Design review: a minibinder for a peptidase S24/S26 domain-containing protein

The target is a peptidase S24/S26A/S26B/S26C domain-containing protein from Sphingobium quisquiliarum; the sequence used here may be a single domain of it. The binder is an 81-residue helical minibinder. Both the structures and the binding outcomes below come from computer prediction; no assay has measured any of them.

Target sequence: MLPHPRERLIPVYAASLLFPEEDGVSLANELEVWEGDLSRPAAYMAAPFGRNDADRYFAIYIPGEAMEPRFKAGERVILDRIKPASIQTDVLVQLRDDTGRSLWTIGKLSARDRNLISLTQYRDKVTASIHRSKIRHIFPIIGMIDDDR

Starting design: MTPEELEKEQREFKHKFYELYRKGKKALKEYVKNPENREEFIRRKEALEKFIEEHPDYFERNPGHYFVLKNLIRLKEKVLA

The two are predicted to dock like this:
């Protein structure tokens, strides 16, 4: 029996709240930061764009409240591994961490220059700068799945 | 279950999810600051656990909400230990 063509799946990742030793990793000016292993999916979803999307796209479950009302905790957003992030768009930033933890944060990419990016998290209107030496990768958020449907 | 019933349930439980999550997170922070808040902390942890246990179909349909609540409960267990 020949296998049927399988639906193309993309990985969905989840993160933990950091509740560390002093609210954990500081990015200066108190952006909310989460720990999540972007190599171990929590779930899979059907690829929203068709073909071999798993090499290009992934999703996350929004881990907290920092991006409200734009994104609510538990909502699923889609990220692009290839597309460059643009100013004034929402992004996931994967951070370098000297202790080996897999850390990331989410925000509107509100500014950037040669040394820094600035992220804005909506709920508390927090804007903080991250030195580029602390950044492993920036992924643009390109869409979301509405849980209301 | 009809599509209309599912959509209504989704909206109702989504609102309850966010209420419980916010109150649970607040209770955790308040207990860490001041152990006198232990009773409210435990009450809110139990409310989260009960909501998950009572609504397995909702959390099967909404795994993001499940992971967010399970992570909060796990942190609360660490603080109690």
């Amino acid at each position: 029996m020949l296998p049927h063509p399988r639906e193309r799946l993309i990985p969905v990742y989840a993160a933990s709240l950091l509740f560390p030793e002093e609210d954990g990793v500081s990015l200066a000016n108190e952006l909310e930061v989460w720990e999540g292993d972007l190599s171990r999916p929590a779930a899979y979803m059907a690829a929203p764009f068709g073909r071999n999307d798993a090499d290009r796209y992934f999703a996350i479950y929004i881990p907290g409240e920092a991006m409200e009302p734009r994104f609510k905790a538990g909502e699923r957003v889609i990220l692009d591994r290839i597309k460059p992030a643009s100013i004034q768009t929402d992004v996931l930033v994967q951070l370098r961490d000297d202790t080996g933890r897999s850390l990331w944060t989410i925000g509107k990419l509100s500014a950037r220059d040669r040394n820094l990016i600035s992220l804005t998290q909506y709920r508390d209107k927090v804007t903080a700068s991250i030195h580029r030496s602390k950044i492993r990768h920036i992924f643009p958020i390109i869409g979301m799945i509405d849980d209301d449907r | 279950m009809t599509p209309e019933e599912l959509e209504k349930e989704q909206r109702e439980f989504k609102h309850k999810f966010y209420e419980l999550y916010r109150k649970g997170k607040k209770a955790l922070k308040e207990y860490v600051k001041n152990p006198e808040n232990r009773e409210e902390f435990i009450r809110r942890k139990e409310a989260l656990e009960k909501f998950i246990e009572e609504h397995p179909d909702y959390f099967e349909r909404n795994p993001g909400h499940y992971f967010v609540l399970k992570n909060l409960i796990r942190l609360k267990e660490k603080v109690l230990a």

The starting design lays its first and fourth helices against the target. On helix 1, Lys14 pairs with target Asp148, Tyr18 lies on target Lys72 and Ala73 and hydrogen-bonds to the backbone of Ala73, and Arg22 and Lys25 face the acidic target residues Glu32, Glu65 and Glu68. Further along, Leu28 and Val32 cover target Phe19. On helix 4, Phe67 sits among target Ala14, Ala42 and Tyr61, Val68 meets target Pro63 and Ala73, and Leu75 joins the cluster around target Leu17 and Phe19. Each step below makes two replacements in the current best design, called the reference.

1. The first step combines Glu7Gln and Phe17Ala, both on helix 1. Glu7 has no steady contact with the target, and Phe17 only grazes target Ala73. Relative to the reference, the pair is predicted to make the interaction with the target weaker, so the starting design remains the reference. Neither Gln7 nor Ala17 has a steady contact. Nearby, binder Tyr18 gives up target Lys72 and the backbone of Ala73 and turns to target Glu68. Losing the aromatic bulk of Phe17 may let Tyr18 shift, though the two replacements are not separated.

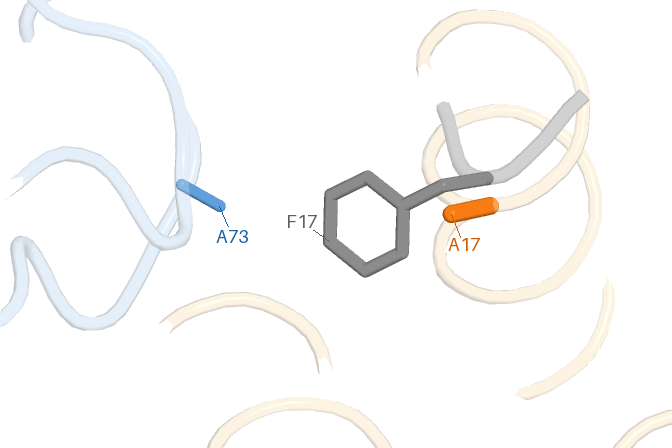
Phe17Ala on the binder, with the old side chain in gray, the new one in orange and target Ala73 in blue. In every panel, a dashed line is a polar contact in that particular model; the discussion ignores those that don't recur across predictions.

2. Arg22Tyr + Lys25Arg changes two basic residues on helix 1. Arg22 forms salt bridges with target Glu65 and Glu68; Lys25 does so with target Glu32 and Glu65, but lies close to the like charge of target Arg123. The binder bearing both replacements is predicted to stick to the target better than the reference, and it becomes the new reference. Tyr22 hydrogen-bonds to target Glu68 and Lys72 and packs against Glu68. Arg25 keeps the salt bridge to Glu32 and adds contact with target Leu17, while binder Lys29 picks up Glu65. Leu28 loses its contact with target Phe19. A likely reason is that Tyr22 can bond with both an acidic and a basic neighbor, but the pair shares the credit.

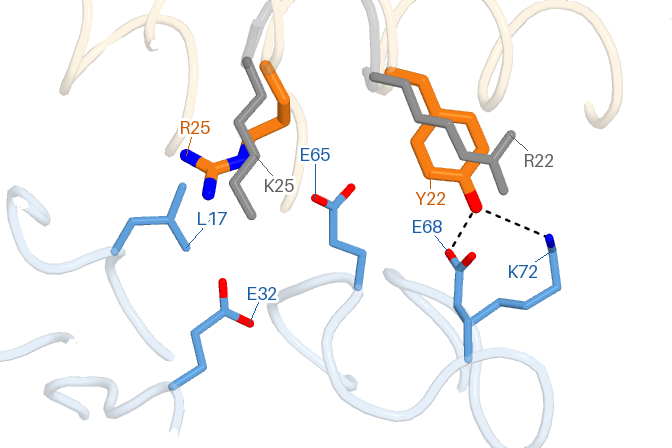
Arg22Tyr and Lys25Arg beside target Leu17, Glu32, Glu65, Glu68 and Lys72.

3. Val32Lys + Gly64Phe touches both binding helices. Val32 packs against target Phe19, and the backbone of Gly64, at the start of helix 4, hydrogen-bonds to target Asp147. This variant is predicted to bind much less strongly, and the reference stands. The prediction does not settle on a reliable placement, so no new contacts can be read. Lys32 would bring a charge to a greasy contact and Phe64 would add bulk where there was no side chain; either could be to blame.

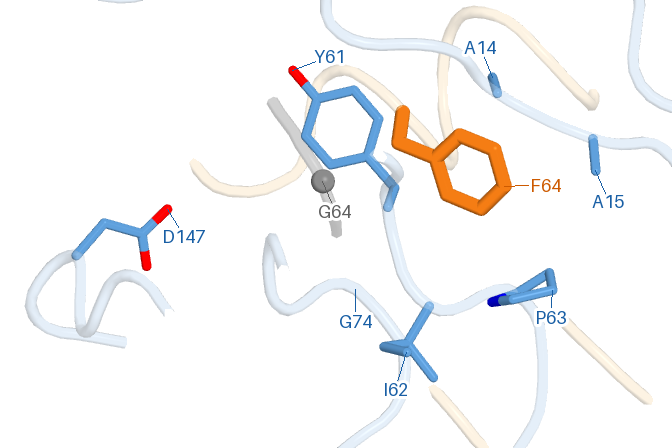
Gly64Phe near target Ala14, Ala15, Tyr61, Ile62, Pro63, Gly74 and Asp147.

4. Tyr22Arg + Arg25Leu returns to the two positions of step 2. In the reference, Tyr22 bonds with target Glu68 and Lys72, and Arg25 touches target Leu17 and pairs with Glu32. Next to the reference, the variant is predicted to bind the target about equally well, and it is not carried forward. Arg22 forms salt bridges with target Glu65 and Glu68 but sits near the like charge of Lys72; Leu25 packs against Leu17 and Glu65. Binder Leu28 and Lys29 now contact target Phe19, while Lys29 drops its salt bridge to Glu65. Lost polar contacts appear to be offset by greasy ones.

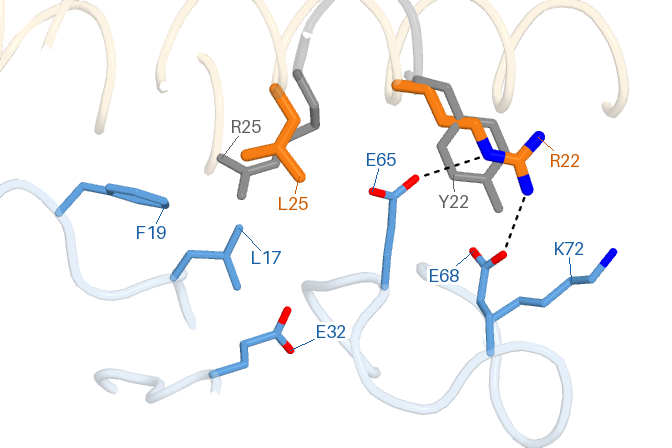
Tyr22Arg and Arg25Leu, with target Leu17, Phe19, Glu32, Glu65, Glu68 and Lys72.

5. Tyr21Asp + Arg25Gln replaces an aromatic residue and a basic one on helix 1. Tyr21 packs against target Ala73; Arg25 contacts target Leu17 and pairs with Glu32. Affinity for the target is predicted to be greatly reduced, and the reference is kept. Asp21 lies close to target Glu65, which carries the same charge, and Gln25 makes only slight contact with Glu65 and Arg123. Binder Tyr22 also loses target Glu68, and Lys29 loses Glu65. Adding a negative charge and removing a positive one beside an acidic patch is a plausible cause, with the shares unknown.

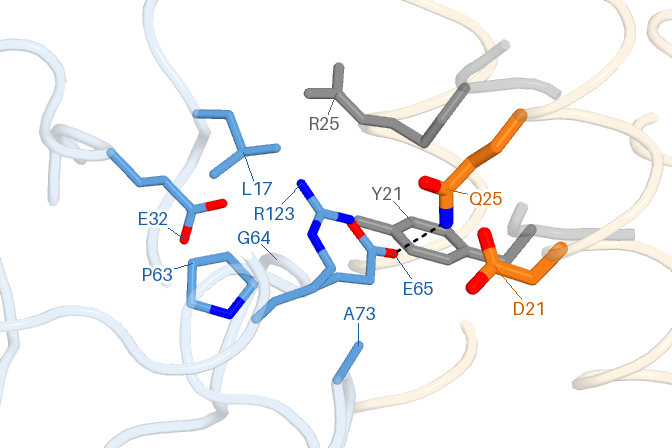
Tyr21Asp and Arg25Gln near target Leu17, Glu32, Pro63, Gly64, Glu65, Ala73 and Arg123.

6. Tyr18Asp + Phe67Tyr alters one aromatic residue on each binding helix. Tyr18 packs against target Lys72 and hydrogen-bonds to the backbone of Ala73; Phe67 rests on target Ala14, Ala42 and Tyr61. Binding-wise, the variant is predicted to be severely impaired, and the reference does not change. Tyr67 keeps all the contacts of Phe67 and adds a hydrogen bond to the backbone of Ala42, whereas Asp18 has no steady contact. Binder Tyr22 loses target Glu68 as well. The contacts point toward position 18, but do not prove it.

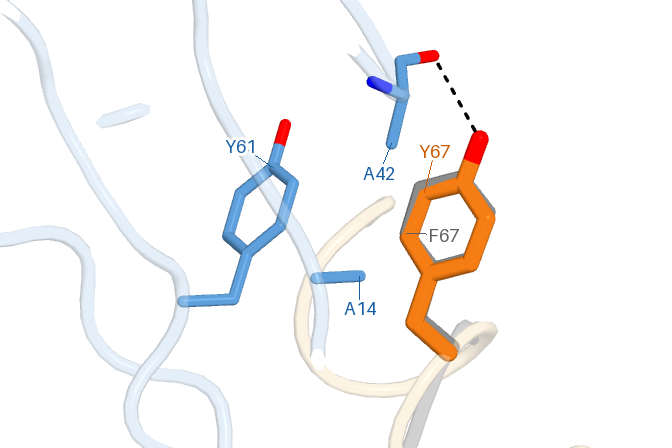
Phe67Tyr among target Ala14, Ala42 and Tyr61.

7. Gln10Lys + Arg61Lys works at the margin of the interface. Gln10, on helix 1, lightly touches target Asp148, and Arg61, on helix 3, lightly touches target Asp147 and Asp148. Relative to the reference, the pair is predicted to make the interaction neither stronger nor weaker, so the reference is retained. Lys10 has no steady contact, and Lys61 still brushes Asp147. Contacts this slight probably contribute little either way.

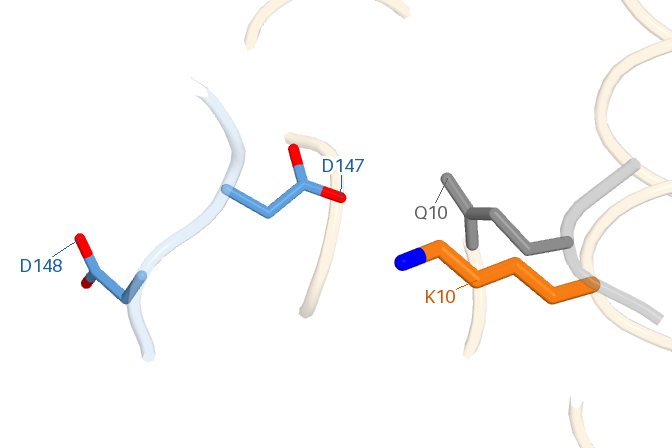
Gln10Lys near target Asp147 and Asp148.

8. Tyr22Trp + Phe67Met changes two aromatic positions. Tyr22 hydrogen-bonds to target Glu68 and Lys72, and Phe67 packs against target Ala14, Ala42 and Tyr61. The binder bearing both is predicted to stick to the target worse than the reference, which therefore stays. Trp22 lies against target Glu65, Glu68 and Arg123 without the former hydrogen bonds, and Met67 keeps only Ala14. Binder Tyr21 gains a hydrogen bond to Glu65. The lost bonds at 22 and the lost aromatic packing at 67 are both reasonable suspects.

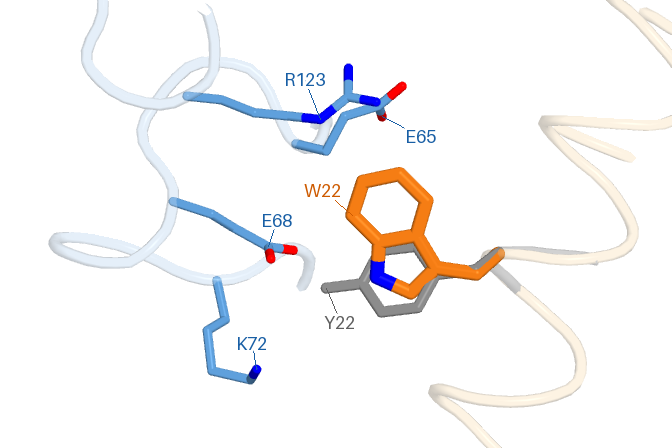
Tyr22Trp beside target Glu65, Glu68, Lys72 and Arg123.

9. Tyr21Phe + His65Arg pairs a helix 1 position with one near the start of helix 4. Tyr21 packs against target Ala73, and His65 against target Gly74. This variant is predicted to bind more strongly than the reference, and it becomes the new one. Phe21 now covers target Gly64 as well as Ala73, and Arg65 forms a salt bridge with target Asp146. Binder Leu75 gives up target Leu17. A positive charge at 65 suits the acidic end of the target, though Phe21 may contribute too.

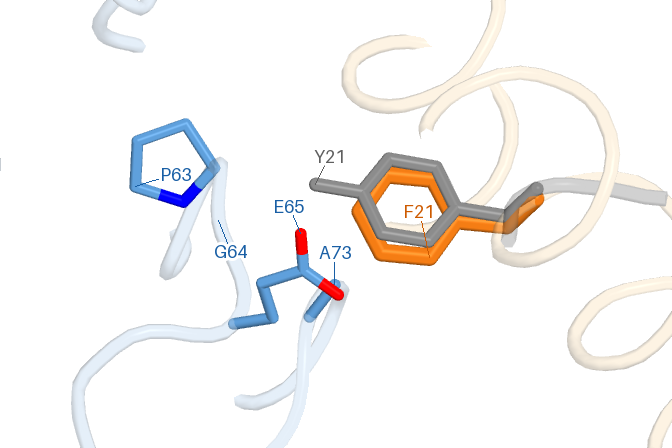
Tyr21Phe near target Pro63, Gly64, Glu65 and Ala73.

10. Arg44Val + Pro63Leu follows. Arg44, on helix 2, does not touch the target; Pro63, at the start of helix 4, only skims target Tyr61. Next to the reference, the variant is predicted to bind the target better, and it takes over as the reference. Val44 still has no contact, and Leu63 makes slight contact with target Ala43 and Tyr61. So small a change in contacts does not explain the predicted gain.

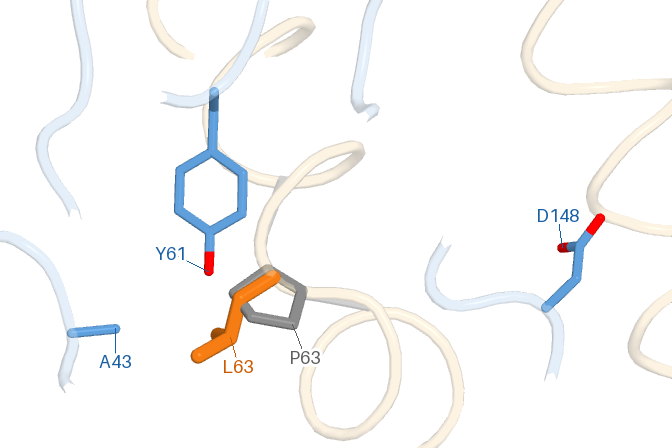
Pro63Leu with target Ala43, Tyr61 and Asp148.

11. Glu46Asp + Lys78Arg keeps the charge at both positions, on helices 2 and 4. Neither old residue has a steady contact with the target. Affinity for the target is predicted to be essentially unchanged, and the reference remains in place. Asp46 touches nothing on the target, while Arg78 forms a salt bridge with target Glu22. That bridge may lie too far out to matter much.

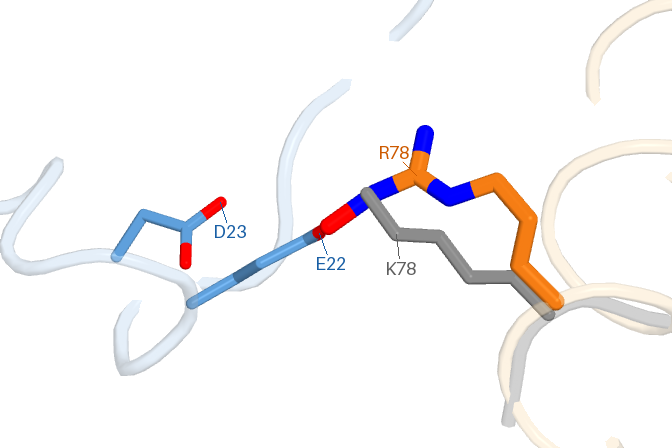
Lys78Arg near target Glu22 and Asp23.

12. Lys14Asn + Lys78Ala removes two positive charges. Lys14, on helix 1, forms salt bridges with target Asp146 and Asp148 and packs against Asp148; Lys78 has no steady contact. Binding-wise, the variant is predicted to be impaired, and the reference holds. Neither Asn14 nor Ala78 has a steady contact. The loss of the charge pairing at 14 is the likelier cause, since Lys78 was not touching the target.

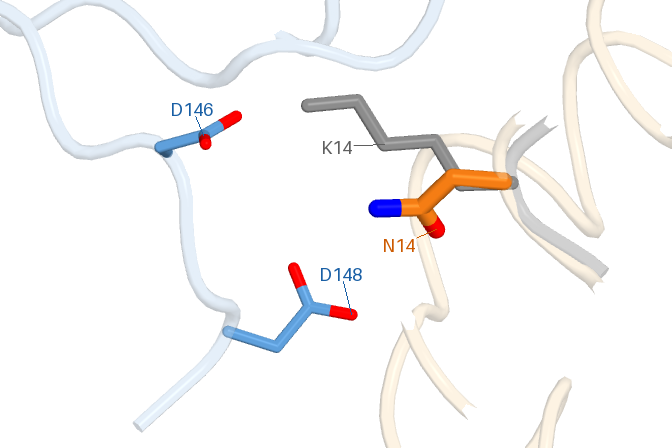
Lys14Asn beside target Asp146 and Asp148.

13. Val68Ala + Lys78Arg trims one helix 4 residue and repeats a replacement from step 11. Val68 packs against target Pro63 and Ala73; Lys78 is free of the target. Relative to the reference, the pair is predicted to make the interaction neither stronger nor weaker, and the reference is unaltered. Ala68 lightly touches target Ala73 and Gly74, Arg78 pairs with target Asp23, and binder Phe21 loses Gly64. The smaller side chain at 68 seems to be tolerated, unless Arg78 is compensating for it.

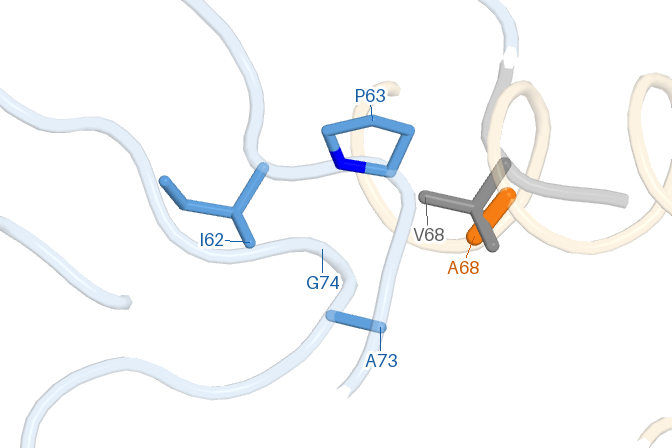
Val68Ala near target Ile62, Pro63, Ala73 and Gly74.

14. Phe21Gln + Leu63Phe swaps an aromatic residue for a polar one and enlarges a marginal one. Phe21 packs against target Gly64 and Ala73, and Leu63 grazes target Ala43 and Tyr61. The binder bearing both is predicted to stick to the target far worse than the reference, which is kept. Gln21 retains only Ala73, Phe63 packs against Tyr61, and binder Tyr22 loses both target Glu68 and Lys72. Polar Gln is probably a poor stand-in for Phe21, but Phe63 cannot be cleared.

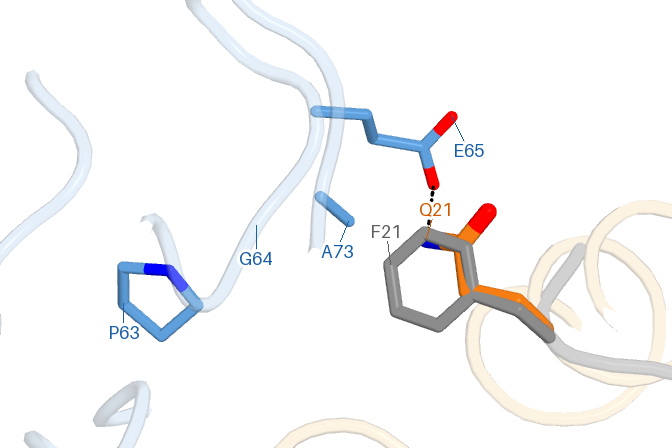
Phe21Gln near target Pro63, Gly64, Glu65 and Ala73.

15. Phe21Ile + Arg65Lys tests an aliphatic residue at 21 and another basic one at 65. Phe21 covers target Gly64 and Ala73; Arg65 forms salt bridges with target Asp146 and Asp148. This variant is predicted to bind much less strongly, leaving the reference as it was. Lys65 keeps both salt bridges, and binder Tyr58 and Asn62 gain hydrogen bonds to Asp148. Ile21, however, packs against target Glu65 instead, Tyr18 loses its bond to the backbone of Ala73, and Tyr22 loses Glu68. The missing aromatic ring at 21 is the likelier problem.

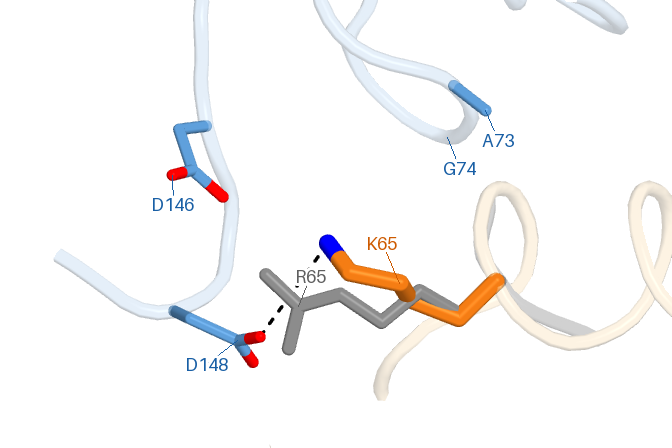
Arg65Lys with target Ala73, Gly74, Asp146 and Asp148.

16. Tyr18Phe + Leu63Gly comes next. Tyr18 packs against target Lys72 and Ala73 and hydrogen-bonds to the backbone of Ala73; Leu63 touches target Ala43 and Tyr61 slightly. Next to the reference, the variant is predicted to bind the target much worse, so the reference persists. No trustworthy placement emerges, and new contacts cannot be described. Phe18 cannot make the hydrogen bond of Tyr18, which may matter, but Gly63 is an equally untested change.

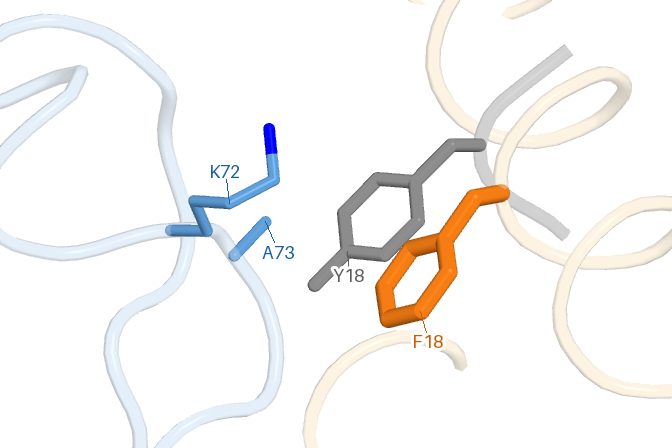
Tyr18Phe, laid onto the earlier design's pose, with target Lys72 and Ala73.

17. Phe21Tyr + Asn71Leu restores the original residue at 21 and puts a greasy one on helix 4. Phe21 packs against target Gly64 and Ala73, and Asn71 against target Ser16. Affinity for the target is predicted to be greatly reduced, and the reference is unchanged. Again the placement is too uncertain to read. Since Tyr21 served in earlier references, Leu71 beside the polar Ser16 draws more suspicion, without proof.

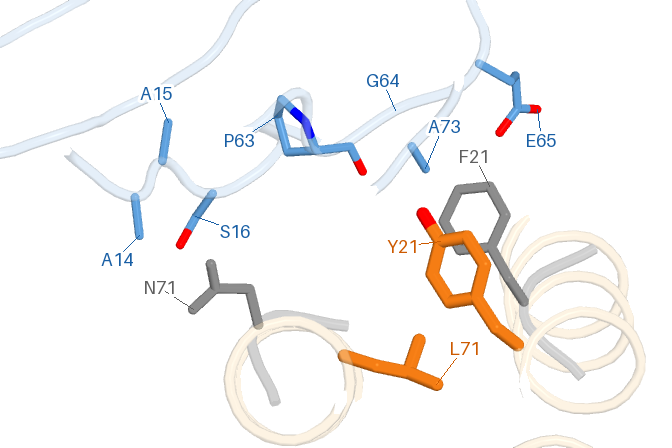
Phe21Tyr and Asn71Leu, laid onto the earlier design's pose, near target Ala14, Ala15, Ser16, Pro63, Gly64, Glu65 and Ala73.

18. Arg65Lys + Val68Ala joins two replacements already seen with other partners. Arg65 pairs with target Asp146 and Asp148; Val68 packs against target Pro63 and Ala73. Binding-wise, the variant is predicted to be about unchanged, and the reference carries on. Lys65 keeps both salt bridges and adds packing against Gly74 and Asp148, Ala68 only grazes Ala73 and Gly74, and binder Tyr58 and Asn62 reach Asp148. Phe21 loses Gly64. Either basic residue seems to serve at 65, which strengthens the suspicion about Ile21 in step 15.

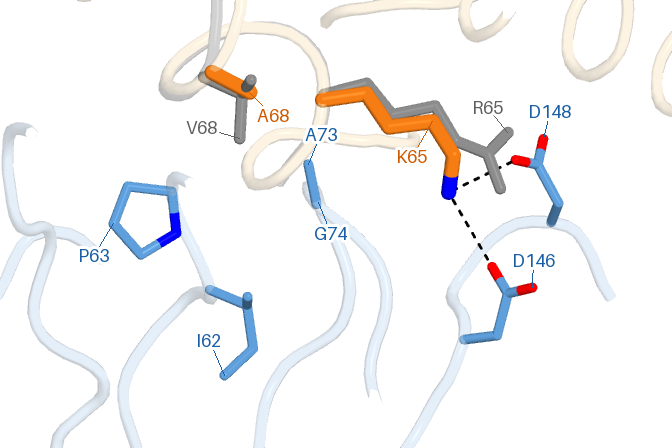
Arg65Lys and Val68Ala near target Ile62, Pro63, Ala73, Gly74, Asp146 and Asp148.

19. Phe17Tyr + Arg74Lys alters two lightly engaged residues. Phe17 grazes target Ala73, and Arg74, on helix 4, grazes target Ser16. Relative to the reference, the pair is predicted to make the interaction neither stronger nor weaker, and the reference is not replaced. Tyr17 hydrogen-bonds to the backbone of Ala73, but binder Tyr18 loses its own bond there; Lys74 has no steady contact, and Phe21 adds target Glu65. One hydrogen bond appears to be traded for another.

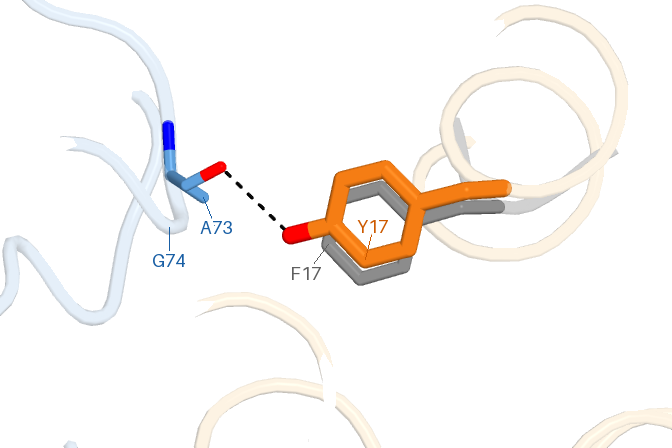
Phe17Tyr beside target Ala73 and Gly74.

The overall best is therefore the design from step 10, which carries Arg22Tyr, Lys25Arg, Tyr21Phe, His65Arg, Arg44Val and Pro63Leu. It is predicted to bind far better than the starting design, with a confidently placed interface.

Final design: MTPEELEKEQREFKHKFYELFYKGRKALKEYVKNPENREEFIRVKEALEKFIEEHPDYFERNLGRYFVLKNLIRLKEKVLA

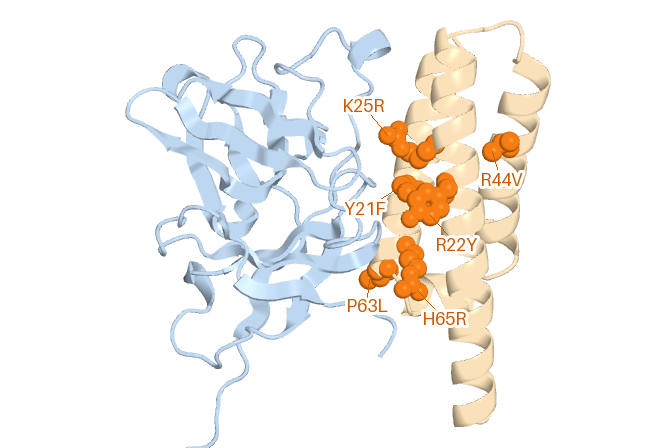
The whole final complex, with the target in pale blue, the binder in pale orange and the side chains that differ from the start as orange spheres.

What this target wants from a binder, as far as the predictions show, is a mostly greasy and aromatic face on two helices, framed by positive charge. At the acidic end, target Asp146 and Asp148 favor basic side chains at binder positions 14 and 65, where Arg and Lys look interchangeable at 65. In the middle, position 18 favors Tyr, which combines packing with a hydrogen bond to the backbone of target Ala73. Position 21 favors an aromatic residue: Asp, Gln and Ile all appear in variants predicted to be much weaker, though always with a partner. Position 17 may also prefer an aromatic ring.

Near target Glu65 and Glu68, position 22 accepts Tyr or, alongside Leu25, Arg; position 25 accepts Arg or, alongside Arg22, Leu. On helix 4, Phe67 suits the pocket of Ala14, Ala42 and Tyr61, and Met looks doubtful there. Leu28, Val32 and Leu75 cover target Phe19 and are best kept greasy. Position 68 tolerates Ala.

The predictions favor avoiding acidic residues at 18 and 21, and loss of positive charge at 14. They also advise caution with a charge at 32, bulk at 64 and a greasy residue at 71, each seen only once and in company. Positions 10, 46, 61, 74 and 78 offer little leverage. The predicted gain with Val44 and Leu63 remains unexplained, and testing each alone would be informative.